Sequence edits in an antibody Fv designed against a bacterial EthD family reductase

The target was a bacterial EthD family reductase, or possibly one domain of it: MANVIAVHSVGEMDTWLAADNRAPIFERLCDRYRLFRMPDQSKVAIIWENVDLEKLEAALASPEVASAKAKDTVIDPVEIFVEVEGAR

The starting Fv, numbered sequentially along each chain, was: VH: EVQLVQSGAEVKKPGESLKISCKGSGYTFTDYAYGWVRQMPGKGLEWMGVIYPKYSQIRYSPSFQGQVTISADKSISTAYLQWSSLKASDTAMYYCARDLARDQTTLNFIPLAVWGKGTTVTVSS VL: QSVLTQPPSASGTPGQRVTISCSGSSSNVGLGSVYWYQQLPGTAPKLFIYRSDIRPSGVPDRFSGSKSGTSASLAISGLRSEDEADYYCAAFDYSINSYVFGTGTKVTVL

All structures and binding outcomes were computed, and none was measured.

Carrying heavy-chain F109Q and light-chain R51H, the binder was predicted to bind far worse than the starting design, which remained the running best. Heavy-chain Phe109 had rested against target Glu57, Leu60 and Ile80, and light-chain Arg51 against target Glu57 and Ala58. The mutant could not be placed reliably. A polar amide at a largely hydrophobic patch, or less positive charge near a glutamate, could each have contributed.

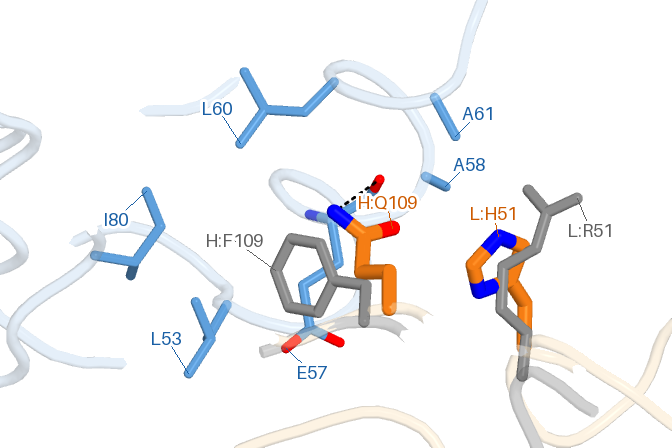
Heavy-chain F109Q and light-chain R51H near target Glu57, Ala58, Leu60 and Ile80, with old side chains gray, new ones orange and target residues blue. Here and below, any dashes link polar atoms that lie close in one sampled model; the discussion ignores those that don't recur across predictions.

Following light-chain L31E/R51N, predicted binding was greatly reduced, and the pair was dropped. Light-chain Leu31 had covered target Leu53 and Val82, and no dependable complex emerged without it and light-chain Arg51. The edits added a negative charge and removed a positive one, which probably suited this glutamate-rich surface poorly.

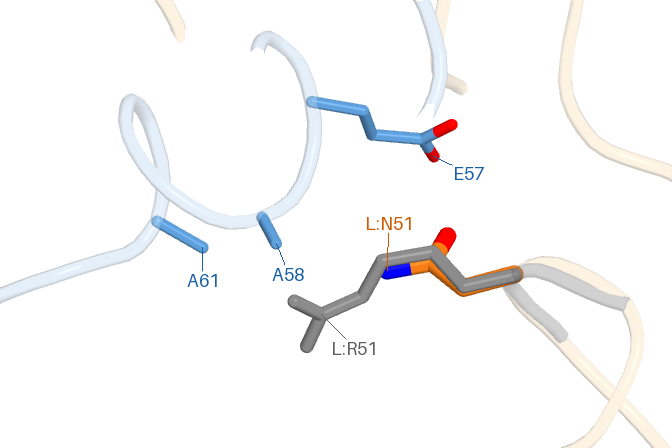
Light-chain R51N, overlaid on the earlier pose, with target Glu57, Ala58 and Ala61.

As a result of heavy-chain N108D and light-chain G32N, computed affinity fell sharply, and neither edit was kept. Heavy-chain Asn108 had only grazed target Ile80, as light-chain Gly32 had target Leu53 and Glu54. These marginal contacts did not explain the loss, and the mutant's position was uncertain. The added acid or the loss of a small, flexible glycine may have mattered.

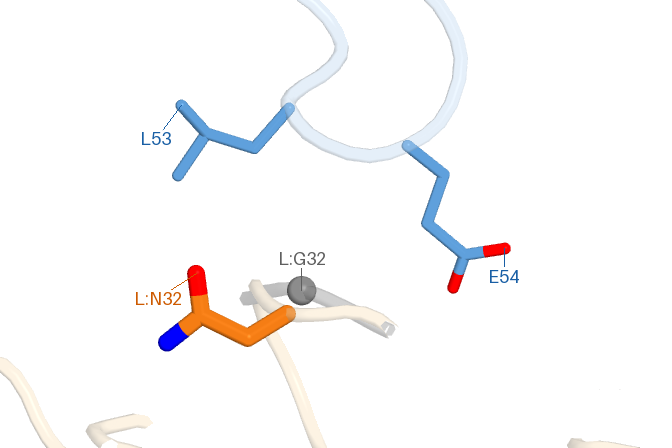
Light-chain G32N, overlaid on the earlier pose, with target Leu53 and Glu54.

Adding heavy-chain F109M and light-chain Y35R was expected to make binding much weaker, so the running best stood. Light-chain Tyr35 had formed a hydrogen bond with target Glu57, which heavy-chain Phe109 also touched. Although methionine is hydrophobic and arginine can pair with glutamate, no convincing complex resulted. Flexible side chains may have been poor substitutes for the two rigid rings.

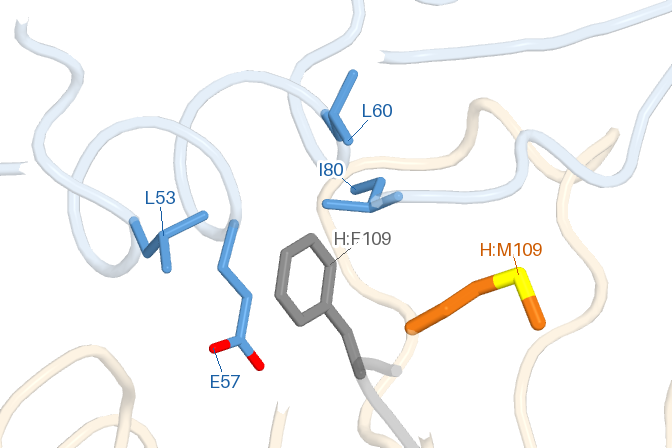
Heavy-chain F109M, overlaid on the earlier pose, with target Glu57, Leu60 and Ile80.

The form with heavy-chain Y55S and light-chain G32R was modelled as gripping the target far less tightly and was set aside. Heavy-chain Tyr55 had lain along the target loop at Ile75, Asp76 and Pro77. Serine would cover little of that surface, while arginine might crowd the space around light-chain Gly32. Without a reliable placement, both explanations remained tentative.

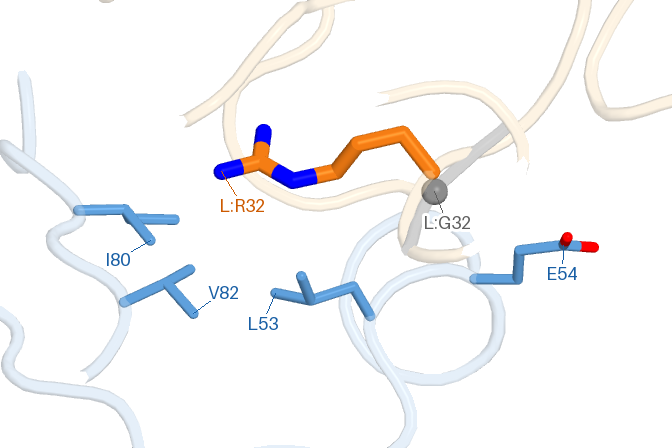
Light-chain G32R, overlaid on the earlier pose, with target Leu53, Glu54, Ile80 and Val82.

The predicted affinity of the light-chain L31Y/Y35H mutant was much lower than that of the running best, which was retained. Its binding mode was unresolved. Tyrosine may have been too bulky where light-chain Leu31 had met target Leu53 and Val82, and histidine too short to preserve the hydrogen bond to target Glu57.

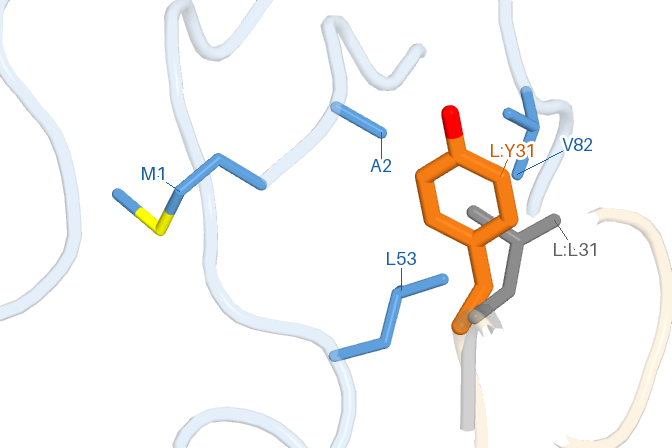
Light-chain L31Y, overlaid on the earlier pose, with target Ala2, Leu53 and Val82.

Carrying heavy-chain N108Y and light-chain S33K, the binder was predicted to bind far worse, and the starting design again stayed. Light-chain Ser33 had made a hydrogen bond to target Glu57, whereas heavy-chain Asn108 had scarcely reached target Ile80. The mutant had no well-defined placement. Lysine's charge complements glutamate, but its length may not have fitted a site occupied by serine, and the tyrosine's effect could not be separated here.

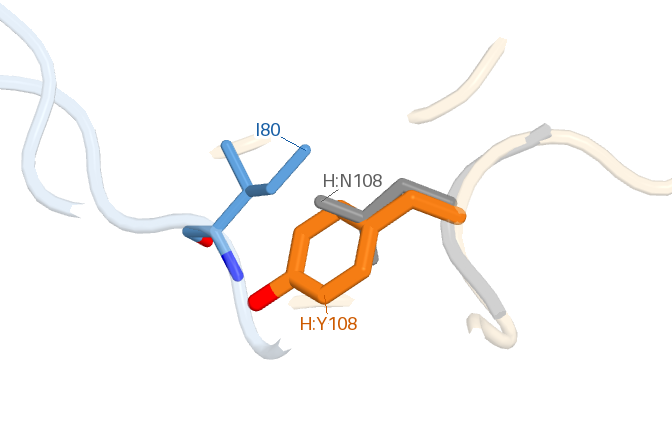
Heavy-chain N108Y, overlaid on the earlier pose, with target Ile80.

Following heavy-chain N108Y and light-chain L31K, predicted binding was enhanced, and this mutant became the running best. Heavy-chain Tyr108 turned a glancing contact into packing against target Ile80 and Val82, with a hydrogen bond to the latter's backbone. Light-chain Lys31 gave up target Val82 but kept Leu53 and formed a salt bridge with Glu85, as suits a hydrocarbon stem with a charged tip. Heavy-chain Thr105 traded target Leu60 and Lys69 for Pro77 and a hydrogen bond to the Val78 backbone, while heavy-chain Gln57 left target Pro77. Neither edit could be credited alone, but the result suggested that light-chain S33K had harmed the preceding mutant.

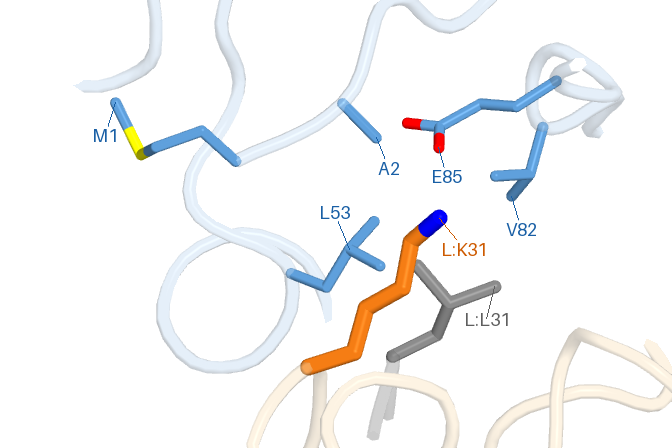
Light-chain L31K with target Leu53, Val82 and Glu85.

As a result of heavy-chain Y108F and light-chain G32Y, computed affinity dropped steeply, and both edits were discarded. No trustworthy complex was obtained. Phenylalanine retained the ring that had met target Ile80 and Val82 but lacked a hydroxyl for hydrogen bonding. The light-chain tyrosine added considerable bulk where glycine had just brushed target Glu54, and may have obstructed the approach.

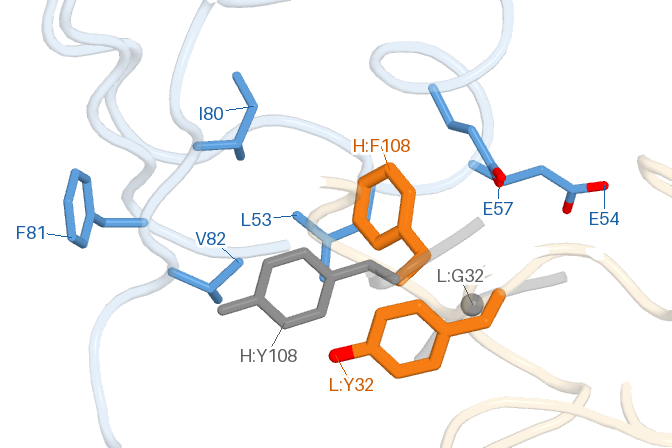
Heavy-chain Y108F and light-chain G32Y with target Leu53, Glu54, Ile80 and Val82.

Adding heavy-chain F109W and light-chain R51K was expected to weaken binding greatly, leaving the running best unchanged. Heavy-chain Phe109 had by then sat against target Leu56, Glu57 and Leu60, with light-chain Arg51 on target Glu57 and Ala58. Aromatic character and positive charge were both preserved, yet the mutant could not be positioned with confidence. Exact shape therefore seemed important at one or both sites.

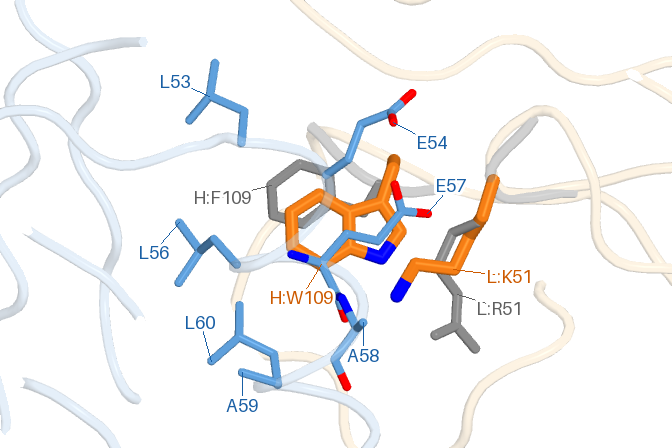
Heavy-chain F109W and light-chain R51K, overlaid on the earlier pose, with target Leu56, Glu57, Ala58 and Leu60.

The form with heavy-chain Y108N and light-chain G32Y was modelled as holding the target much less tightly and was not pursued. Its placement was uncertain, but restoring asparagine presumably sacrificed the ring's contacts with target Ile80 and Val82. Every mutant replacing light-chain Gly32 had fared very poorly, which suggested little room there, although each had also carried a second edit.

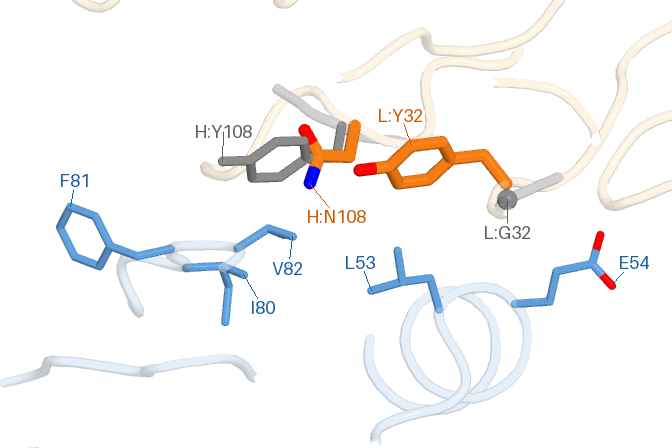
Heavy-chain Y108N and light-chain G32Y, overlaid on the earlier pose, with target Leu53, Glu54, Ile80 and Val82.

The predicted affinity of the heavy-chain T105E/T106W mutant was lower than that of the running best, which stayed. Heavy-chain Glu105 still touched target Pro77 but lost threonine's hydrogen bond to the target Val78 backbone. Heavy-chain Trp106 kept target Ile80 and reached Leu56 and Leu60, but heavy-chain Phe109 lost those same leucines, so the larger ring apparently displaced a neighbour. Heavy-chain Asp103 also came close to target Asp76, a potentially repulsive pairing.

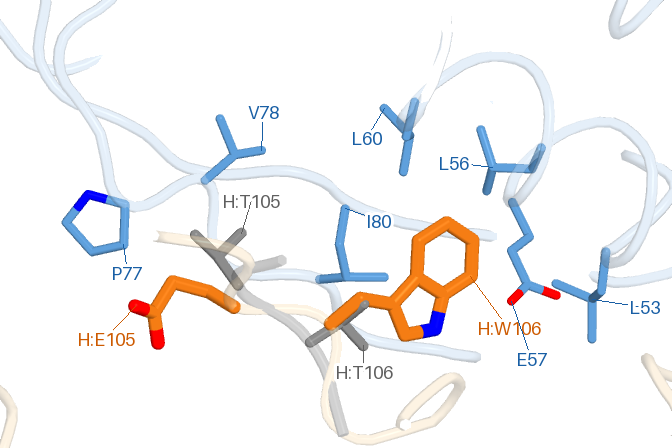
Heavy-chain T105E/T106W with target Leu56, Leu60, Pro77, Val78 and Ile80.

Carrying heavy-chain F109Y and light-chain Y35K, the binder was predicted to bind far worse, and the pair was rejected. The new contacts could not be established. The added hydroxyl may have been unwelcome beside target Leu56 and Leu60, and lysine may not have reproduced the hydrogen bond from light-chain Tyr35 to target Glu57. As with arginine earlier, a complementary charge did not ensure a gain.

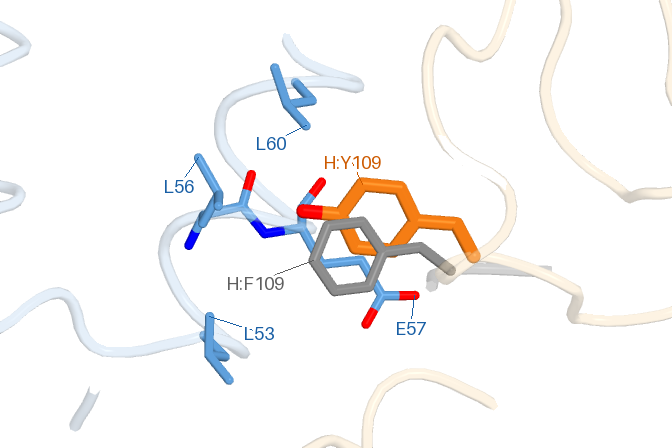
Heavy-chain F109Y, overlaid on the earlier pose, with target Leu56, Glu57 and Leu60.

Following heavy-chain Q57R and light-chain V34M, predicted binding was reduced, and neither edit was carried forward. Heavy-chain Gln57 had skimmed target Glu79, and arginine made similarly faint contact with target Pro77 and Val78. Light-chain position 34 had no consistent target contact as either valine or methionine. The contacts did not account for the decline.

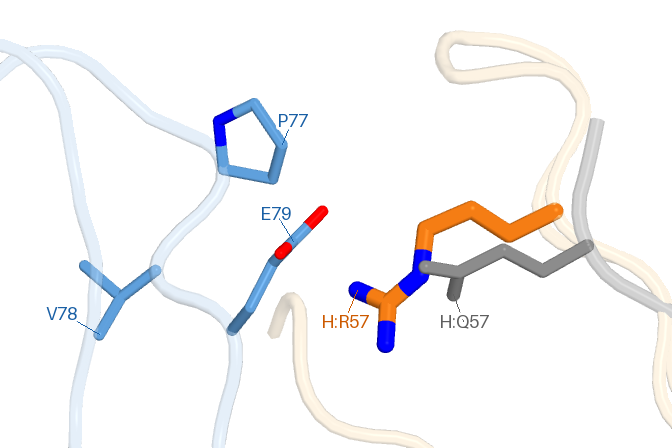
Heavy-chain Q57R with target Pro77, Val78 and Glu79.

As a result of heavy-chain A101V/P111I, computed affinity increased, and this mutant became the running best. Heavy-chain Val101 reached target Ala61, making a small hydrophobic contact where alanine had made no lasting one. Heavy-chain Ile111, like the proline before it, only grazed target Glu57. Elsewhere, heavy-chain Tyr108 gained a hydrogen bond to the target Ile80 backbone, and light-chain Arg51 a salt bridge with target Glu57. The CDR-H3 loop may have settled differently, but the two edits' contributions were not separated.

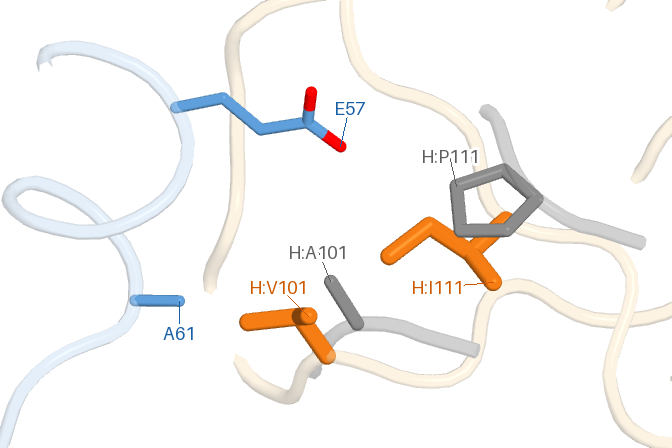
Heavy-chain A101V/P111I with target Glu57 and Ala61.

Adding heavy-chain Y55R and light-chain Y94F was expected to make binding much weaker, and the running best was kept. Both new residues retained their predecessors' partners: heavy-chain Arg55 met target Asp76 and Pro77, and light-chain Phe94 met target Leu53 and Val82. However, heavy-chain Thr105 lost target Asp76 and Pro77, and rested against target Val78 without its former hydrogen bond to that backbone. This indirect disturbance may have contributed to the loss.

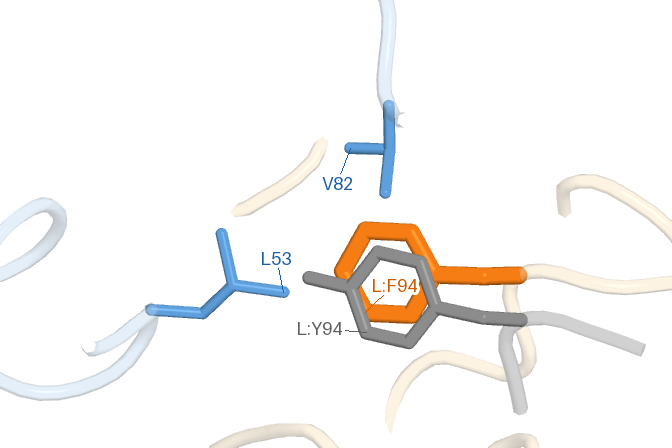
Light-chain Y94F with target Leu53 and Val82.

The best design overall combined heavy-chain A101V/N108Y/P111I with light-chain L31K. It was predicted to bind far better than the starting design, with moderate confidence in the modelled interface.

Its sequence was: VH: EVQLVQSGAEVKKPGESLKISCKGSGYTFTDYAYGWVRQMPGKGLEWMGVIYPKYSQIRYSPSFQGQVTISADKSISTAYLQWSSLKASDTAMYYCARDLVRDQTTLYFIILAVWGKGTTVTVSS VL: QSVLTQPPSASGTPGQRVTISCSGSSSNVGKGSVYWYQQLPGTAPKLFIYRSDIRPSGVPDRFSGSKSGTSASLAISGLRSEDEADYYCAAFDYSINSYVFGTGTKVTVL

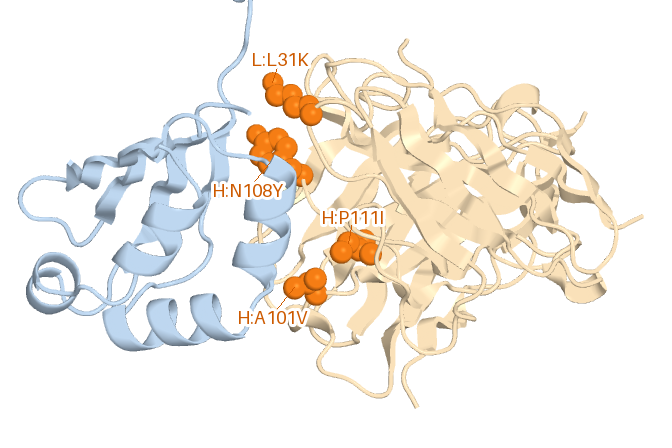
The whole final complex, with the target pale blue, the binder pale orange and side chains differing from the start as orange spheres.

Taken together, the predictions favored closely fitted hydrophobic side chains across the target's helix and strand. In the heavy chain, these were Phe109 against target Leu56 and Leu60, Val101 against target Ala61 (introduced together with heavy-chain Ile111), and Tyr108 against target Ile80 and Val82, where it also bonded to the backbone. Light-chain Tyr94 covered target Leu53 and Val82. Heavy-chain Tyr55 and Thr105 held the target loop from Asp76 to Val78 through packing and a hydrogen bond to its backbone, while the compact heavy-chain Thr106 met target Ile80.

The target's acids were best served by well-placed hydrogen-bond donors and positive charges. Light-chain Ser33, Tyr35 and Arg51 surrounded target Glu57, and light-chain Ser52 and Lys67 engaged target Glu54. Light-chain Lys31 lay against target Leu53, although its salt bridge to target Glu85 was not evident in the final model.

The predictions disfavored mutants that replaced light-chain Gly32, added acidic residues, enlarged heavy-chain Thr106, or exchanged heavy-chain Tyr55, heavy-chain Phe109 or the light-chain partners of target Glu57, even for chemically similar residues. Because all edits were made in pairs, these preferences at single positions remained inferences.